Q: An arginine on a helix of the target, bacterial D,D-heptose 1,7-bisphosphate phosphatase, meets both backbone and side chain of this antibody Fv.

The target sequence is: MGLSFSEQRDSHTTSVVSGATNLVILDRDGVINRDSDAYIRSVAEFQPLPGSIEAIARLKRAGYRVAVATNQSGVGRGYFDSKALEAMHARLNELVSAQCQMPIDLIVYCPHRPEDHCDCRKPEPGLLLRIEAELKTSIANVPFIGDSIRDLQAARRVGARPILVRTGKGRAAETQLEQANLTSVPVFDDLAAAVADILSA

The starting antibody is: VH: QVQLVQSGAEVKKPGASVKVSCKAFGYTFTGPEIHWVRQAPGQGLEWVGWIEPDEGIFRYAQKFQGRVTMTRDTSISTAYMELSRLRSDDTAVYYCARVESGKGVLGLAYWGQGTMVTVSS VL: DIQMTQSPSSVSASVGDRVTIACQASQSISNNLNWYQQRPGKAPQLLIYKASTLQSGVPSRFSGSGSGTDFTLTINSLQPEDFATYYCQQHKFGLYTFGGGTKLEIK

Predicted complex (target, then binder):
Amino acid sequence: MGLSFSEQRDSHTTSVVSGATNLVILDRDGVINRDSDAYIRSVAEFQPLPGSIEAIARLKRAGYRVAVATNQSGVGRGYFDSKALEAMHARLNELVSAQCQMPIDLIVYCPHRPEDHCDCRKPEPGLLLRIEAELKTSIANVPFIGDSIRDLQAARRVGARPILVRTGKGRAAETQLEQANLTSVPVFDDLAAAVADILSA
Amino acid sequence: QVQLVQSGAEVKKPGASVKVSCKAFGYTFTGPEIHWVRQAPGQGLEWVGWIEPDEGIFRYAQKFQGRVTMTRDTSISTAYMELSRLRSDDTAVYYCARVESGKGVLGLAYWGQGTMVTVSS
Amino acid sequence: DIQMTQSPSSVSASVGDRVTIACQASQSISNNLNWYQQRPGKAPQLLIYKASTLQSGVPSRFSGSGSGTDFTLTINSLQPEDFATYYCQQHKFGLYTFGGGTKLEIK
């Protein structure tokens, strides 16, 4: 096909090919920030775990793109709104940028309750597929670091590479790996340890 | 039909614990929140807390923090409320209630029959 | 904490009367307000949610109004079955608070 260079759109829209930018996908609660048995509803309640912001900054400095995929049913229940959630994510990006002068590349969330039966609430793959579409890159074999069985299942459904951390709900999830047919999933104590492994490969 | 059926009346001594059950029928248990509301004899309604059965996320009224535990067993569609270190002023009817299913609708549309818990020395 | 103040604490009325019950929140709760009816010896029943929307199966003589901090339940043309205790309840931020109740008694 003899398409000339002049028929191509702006370079940011038409040069996407297979073959990846390095990418890591993270769950939010229990991975980046302290988990809660209740919802995290405000910036004041959003408390990063020790070492998590630095771990994200290390990925960014090493040339990785970083995306976040998080279930946030409190929005769908009406216990807080999308503006409160956006404020929390702005705070997260402020902390990351302070360490590496770069933000998280994409944060996607599912606002739905379980009874809404949406396609984006993990373990459904919709959030991961949205990351693939918006970042215009394959997520095959891309690390997805989570603290729950649902995170690992979402990764498996799209051919991403699930990784479990023991923070948040992760110790409970670790005891369920065999039952969920996820015994091959690597397990680390926290995000910093998982990132160290990714960067040492 | 949505129906919530609670365990029977309990008589307890001060300092003991009580665990009330709420079995759900007629809907998919792992969706809507289950709330617990109590009513002392001749008094108004008092919210104790809720649990979301799918993830086990919960919230308790400040007054009950440290004394109440809400759990569920999804295999039998049953929610539980356990109240510890009972006092005589914990004597009340304890209701479980489920929120309505509509988006943004957080009214307690379905109620159990209530469980009388009597705390007396 | 959001406190709910409900007034009056009781009211006597006759069948056919119009009754208004007030509820005030200590801070804005937007429309995060529900109304319940409780007959003696029975569990409460949801009447109104989102301040003004009737729950399915509730007679149209019930209505709710208000937003922010001031809310009203109105019962037009009271029926014998309406003699009960009425509660407002807020749910902003996923924390639920009931008002003290209004007992509606037959004159």

How do they fit together?

A: That arginine is target R77, which hydrogen bonds to the backbone of heavy G31 and forms a salt bridge with heavy E33. In CDR-H2, heavy D54 and E55 pair with target R121 and R150, while heavy I57 and F58 lie along the target's D37 to Y39 stretch. Both antibody chains touch target Y79.

Every structure here is a prediction, and every statement about binding is inferred from those models rather than measured. Numbering is sequential along each chain, not by an antibody scheme. Each mutant is built on and compared with the reference, the best design up to that point.

Q: What does heavy I57→T do?

A: Predicted binding is reduced. The isoleucine rests against target A38 and Y39, and the shorter threonine may cover them less well. That is an inference, since the mutant cannot be placed reliably on the target.

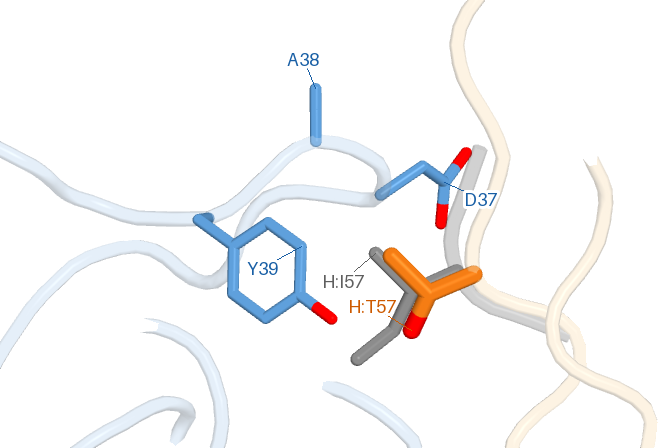
Heavy I57→T is shown with the old side chain in gray, the new one in orange, and target D37, A38 and Y39 in blue. Dashes in these pictures mark polar contacts in a single prediction; a bond that most other predictions lack is treated as absent in the text.

Q: And heavy G31→D, in CDR-H1?

A: This mutant underperforms in silico. Glycine bonds to target R77 through its backbone, and adding a side chain could disturb that geometry, though no dependable model shows where the aspartate goes.

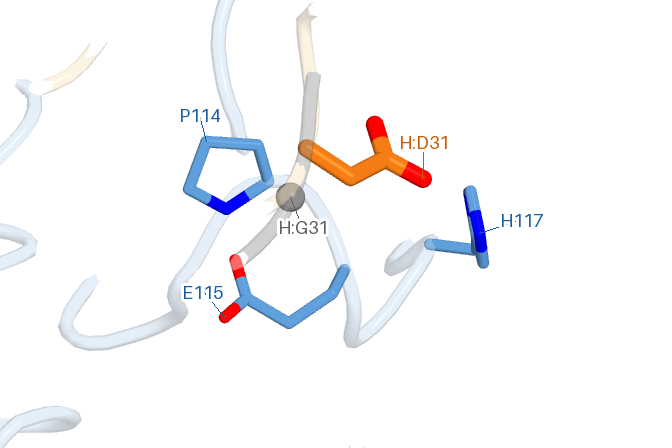
Heavy G31→D is shown beside target P114, E115 and H117.

Q: What about its neighbor, heavy P32→Y?

A: It underperforms the reference in silico. Proline only grazes target R77 and E115, and the mutant's placement is uncertain, so the contacts do not explain the result.

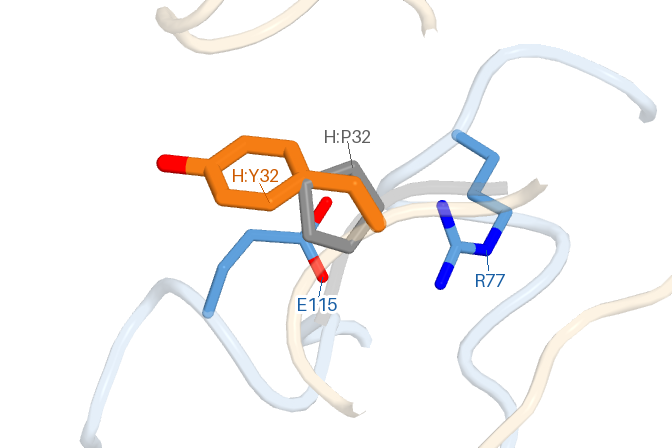
Heavy P32→Y is overlaid on the reference's pose, near target R77 and E115.

Q: How does heavy E52→T/D54→E fare in CDR-H2?

A: The pair reduces predicted binding. Heavy E52 just brushes target R77 and P114. Heavy D54 does more, lying against target P114, forming salt bridges with target R121 and R150, and bonding to the latter through its backbone. The new contacts are unresolved, and this mutant alone cannot assign the loss to either substitution.

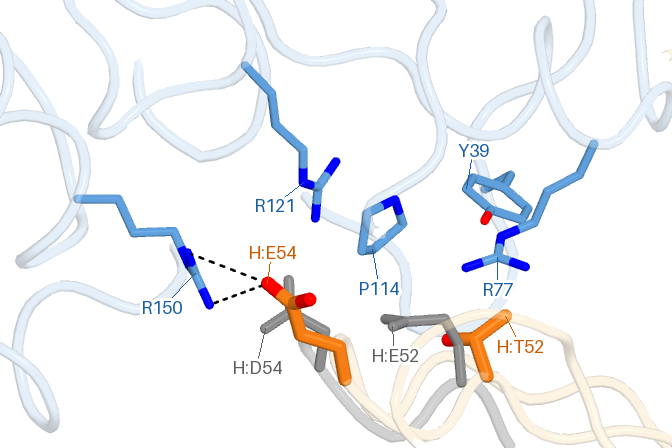
Heavy E52→T/D54→E appears with target Y39, R77, P114, R121 and R150.

Q: In CDR-H3, what happens with heavy S101→I?

A: Predicted binding is reduced. The serine's backbone hydrogen bonds to target R113. A bulky, branched isoleucine might shift the loop, but the modelled complex is too uncertain to tell.

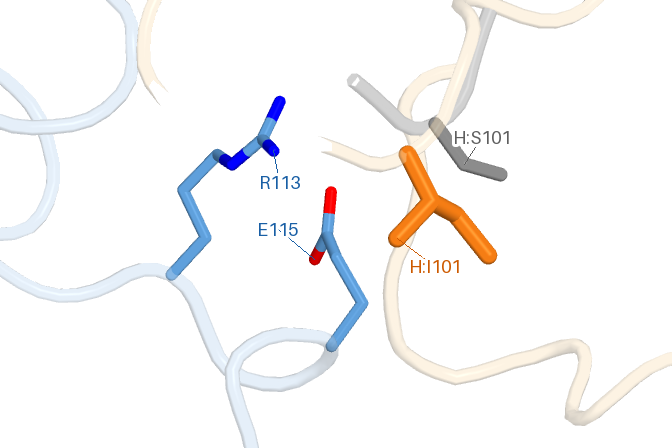
Heavy S101→I is drawn with target R113 and E115.

Q: What about heavy G31→N?

A: Asparagine underperforms in silico. It gives no trustworthy structure to compare with glycine's backbone bond to target R77. Because it is neutral, negative charge alone is unlikely to be the difficulty at this position.

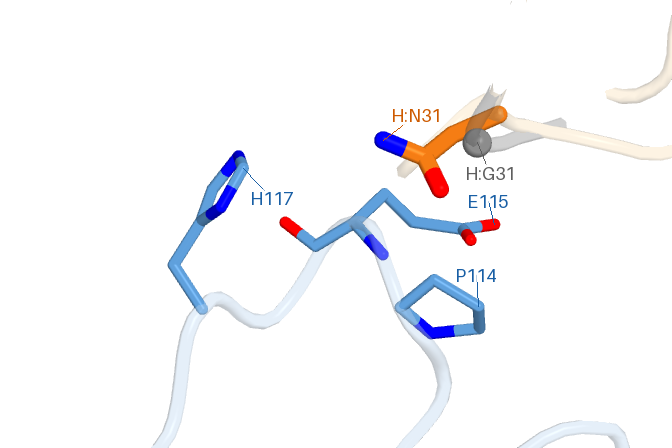
Heavy G31→N sits near target P114, E115 and H117.

Q: And heavy I57→N?

A: This substitution reduces predicted binding. Its contacts cannot be assigned, but asparagine, like threonine, is short and polar, and plausibly a poor replacement for isoleucine's hydrocarbon against target A38 and Y39.

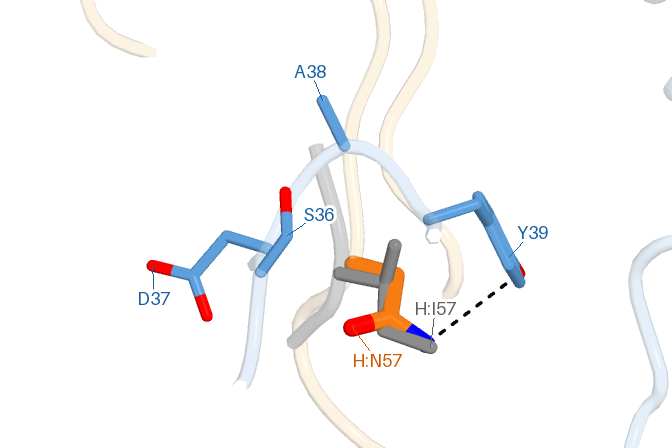
Heavy I57→N is shown along target S36, D37, A38 and Y39.

Q: How does heavy G31→R compare?

A: It underperforms in silico. No clear binding mode emerges, so the fate of the backbone bond to target R77 is unknown. Acidic, neutral and basic replacements all trail glycine, which suggests a constraint of space or backbone shape.

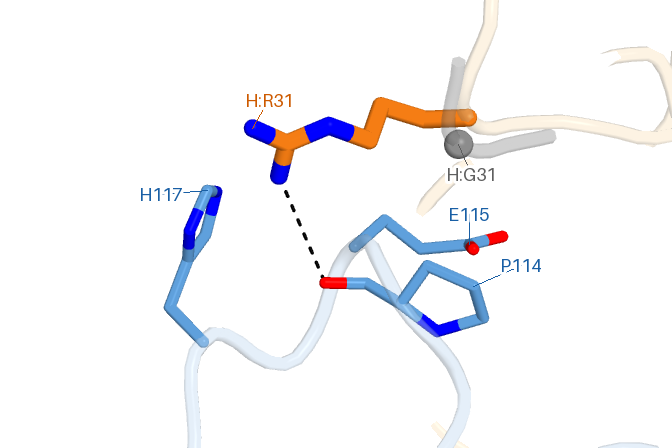
Heavy G31→R appears beside target P114, E115 and H117.

Q: What does heavy D54→E do by itself?

A: Predicted binding is reduced, and the starting design remains the reference. Glutamate keeps the charge but adds a methylene, so the pairing with target R121 and R150 probably depends on aspartate's reach. The mutant's own geometry is in doubt.

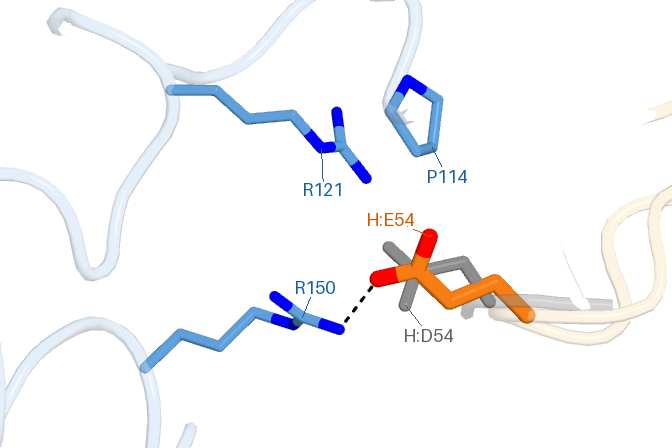
Heavy D54→E is drawn with target P114, R121 and R150.

Q: What about heavy I57→R/F58→H?

A: Predicted binding is greatly improved, and this mutant becomes the reference. Where isoleucine touches target A38 and Y39, arginine forms a salt bridge with target D35, hydrogen bonds to the backbone of target S36, and lies against target D37 and Y39. It also comes near the like charge of target K169. Histidine keeps phenylalanine's packing and main-chain hydrogen bond with target D37.

Elsewhere, heavy E33 loses its packing against target R77, while target Y79 loses its packing with heavy L106 and its hydrogen bond with light Y96. The new polar contacts may outweigh those losses, but the two substitutions arrive together and share the credit.

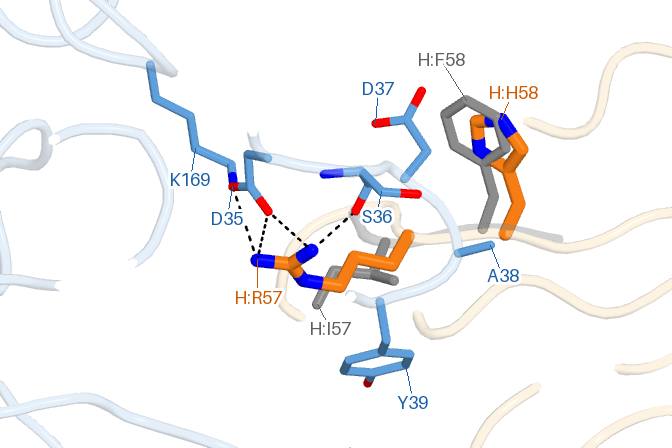
Heavy I57→R/F58→H is shown with target D35 through Y39 and K169.

Q: From there, what does heavy R57→Y do?

A: It underperforms by a wide margin in silico. The mutant has no reliable placement, and tyrosine cannot supply the salt bridge to target D35. Heavy H58 is still present, so arginine matters in this background, probably for more than its bulk.

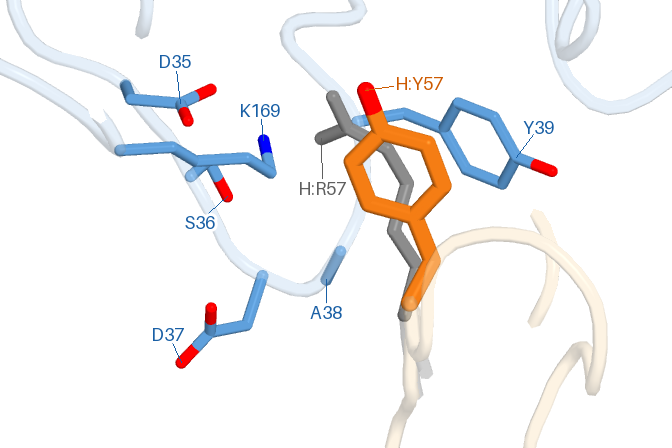
Heavy R57→Y appears with target D35 through Y39 and K169.

Q: And heavy G31→D/H58→T?

A: Predicted binding is sharply reduced. The reference bonds to target R77 and D37 through the backbone at these positions, and the mutant's contacts are undetermined. Heavy G31→D is unfavorable alone in the starting design, but threonine's share cannot be separated out.

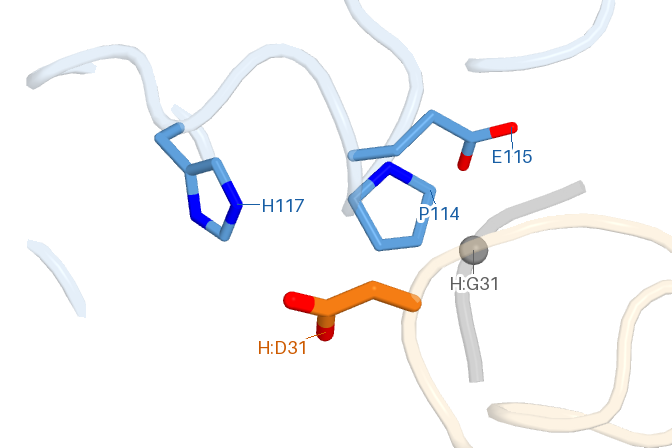
The heavy G31→D substitution is shown near target P114, E115 and H117.

Q: How does heavy E55→D fare?

A: It underperforms in silico. Glutamate forms salt bridges with target R121 and R150, whereas aspartate only skims target R150 and K169. The shorter acid apparently cannot span the gap. Heavy E33 regains packing on target R77 and heavy R57 adds contacts with target A38, without making up the difference.

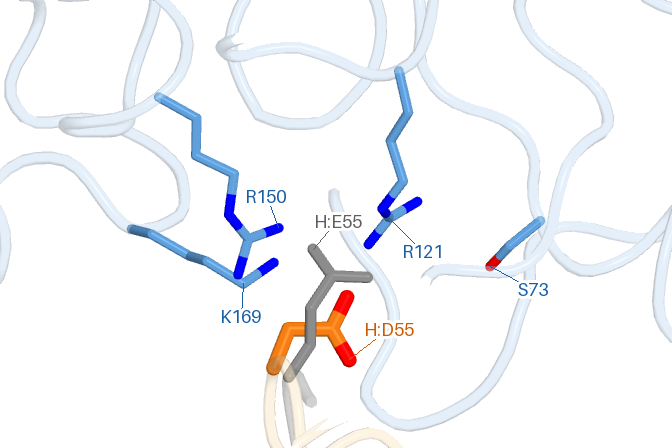
Heavy E55→D is drawn with target S73, R121, R150 and K169.

Q: What happens with heavy L106→N in CDR-H3?

A: This mutant far outperforms the reference in silico and takes its place. Leucine rests against target R77, while asparagine hydrogen bonds to that residue's backbone. Heavy E33 also packs against target R77 again, and light Y96 gains packing and a hydrogen bond with target Y79, although heavy S101 loses its backbone bond to target R113. An amide likely suits this spot because it can satisfy a polar main-chain group, which leucine cannot.

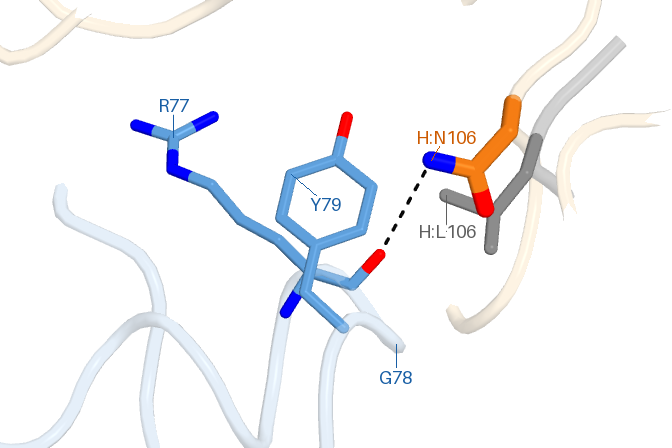
Heavy L106→N is shown beside target R77, G78 and Y79.

Q: What about heavy G31→A on that background?

A: Predicted binding is reduced. Alanine keeps the backbone bond to target R77 and adds packing against target P114 and E115, so the contacts do not account for the drop. A loop shape that favors glycine would fit all the replacements here.

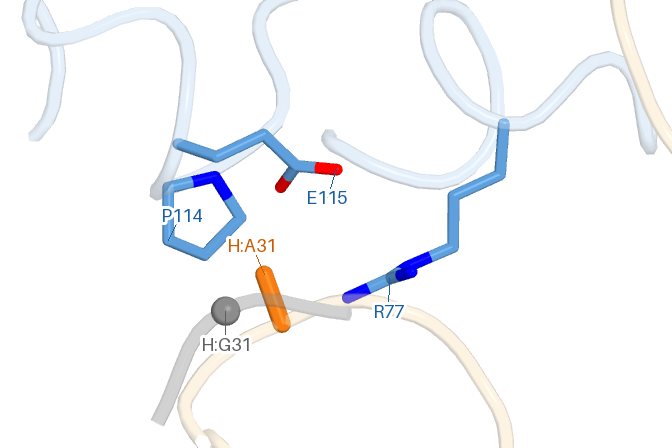
Heavy G31→A appears with target R77, P114 and E115.

Q: How does heavy P32→Y behave in this reference?

A: It underperforms heavily in silico. Proline now sits against target E115, which tyrosine hardly reaches. Target R77 also loses its bond to the heavy G31 backbone and its packing with heavy E52. Proline's ring may hold CDR-H1 in shape, which would fit the result in both backgrounds.

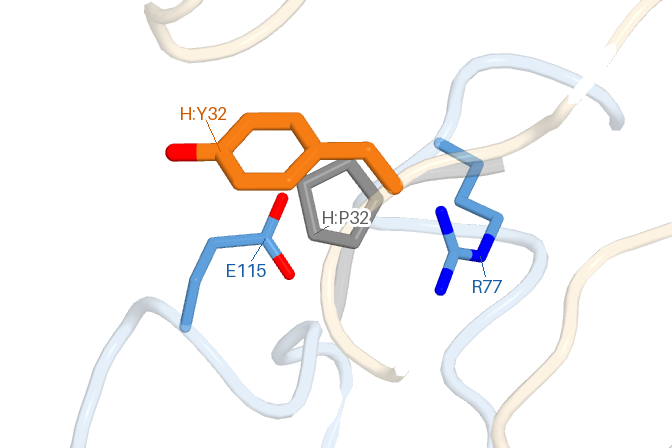
Heavy P32→Y is drawn near target R77 and E115.

Q: And light G94→D, in CDR-L3?

A: Predicted binding is improved, and the substitution is kept. Glycine makes only glancing contact with target Y79. Aspartate packs against target R41 and Y79 and forms a salt bridge with that arginine, perhaps easing its closeness to the positive heavy R59. Heavy W50 and R57 gain contacts with target A38, while heavy W50 leaves target Y79 and heavy E52 loses its packing and salt bridge with target R77.

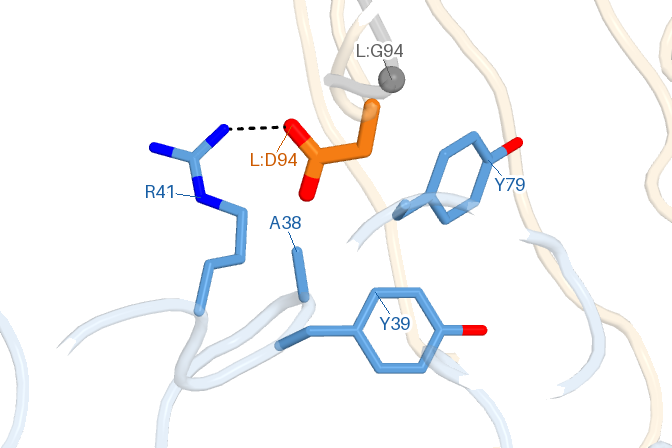
Light G94→D is shown with target A38, Y39, R41 and Y79.

Q: Which design ranks highest overall?

A: The one carrying heavy I57→R/F58→H/L106→N and light G94→D. It far outperforms the start in silico, and its interface is modelled with confidence.

Its sequence is: VH: QVQLVQSGAEVKKPGASVKVSCKAFGYTFTGPEIHWVRQAPGQGLEWVGWIEPDEGRHRYAQKFQGRVTMTRDTSISTAYMELSRLRSDDTAVYYCARVESGKGVNGLAYWGQGTMVTVSS VL: DIQMTQSPSSVSASVGDRVTIACQASQSISNNLNWYQQRPGKAPQLLIYKASTLQSGVPSRFSGSGSGTDFTLTINSLQPEDFATYYCQQHKFDLYTFGGGTKLEIK

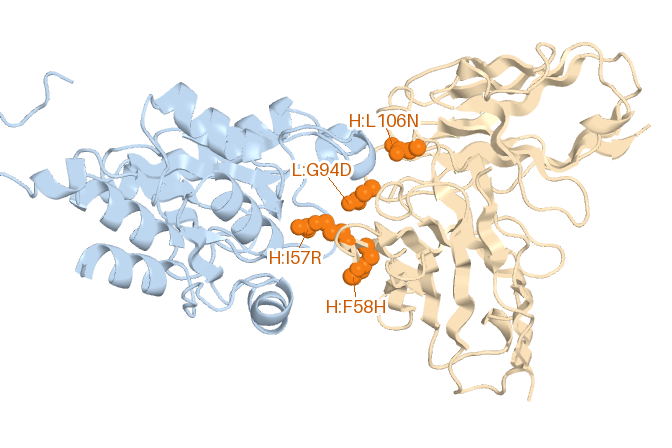
The whole final complex shows the target in pale blue and the antibody in pale orange, with side chains that differ from the start as orange spheres.

Q: What does this target want from a binder?

A: The predictions favor acids matched in reach to the target's arginines: heavy E33 for R77, heavy D54 and E55 for the R121 and R150 patch, and light D94 for R41. Along the target's D35 to Y39 loop, they favor a long, positive side chain at heavy 57, with main-chain pairing from heavy H58 and aromatic packing from heavy W50. Around target R77 and Y79, they favor a small amide at heavy 106 beside the ring and hydroxyl of light Y96. Heavy G31, G102 and G104 supply backbone hydrogen bonds to target R77, R113 and G76, respectively.

They disfavor adding a side chain at heavy 31, replacing heavy P32 with tyrosine or heavy S101 with isoleucine, and putting a short polar residue or tyrosine at heavy 57. Even exchanging aspartate and glutamate at heavy 54 or 55 reduces predicted binding, so the favored side chains match the site in length as well as charge.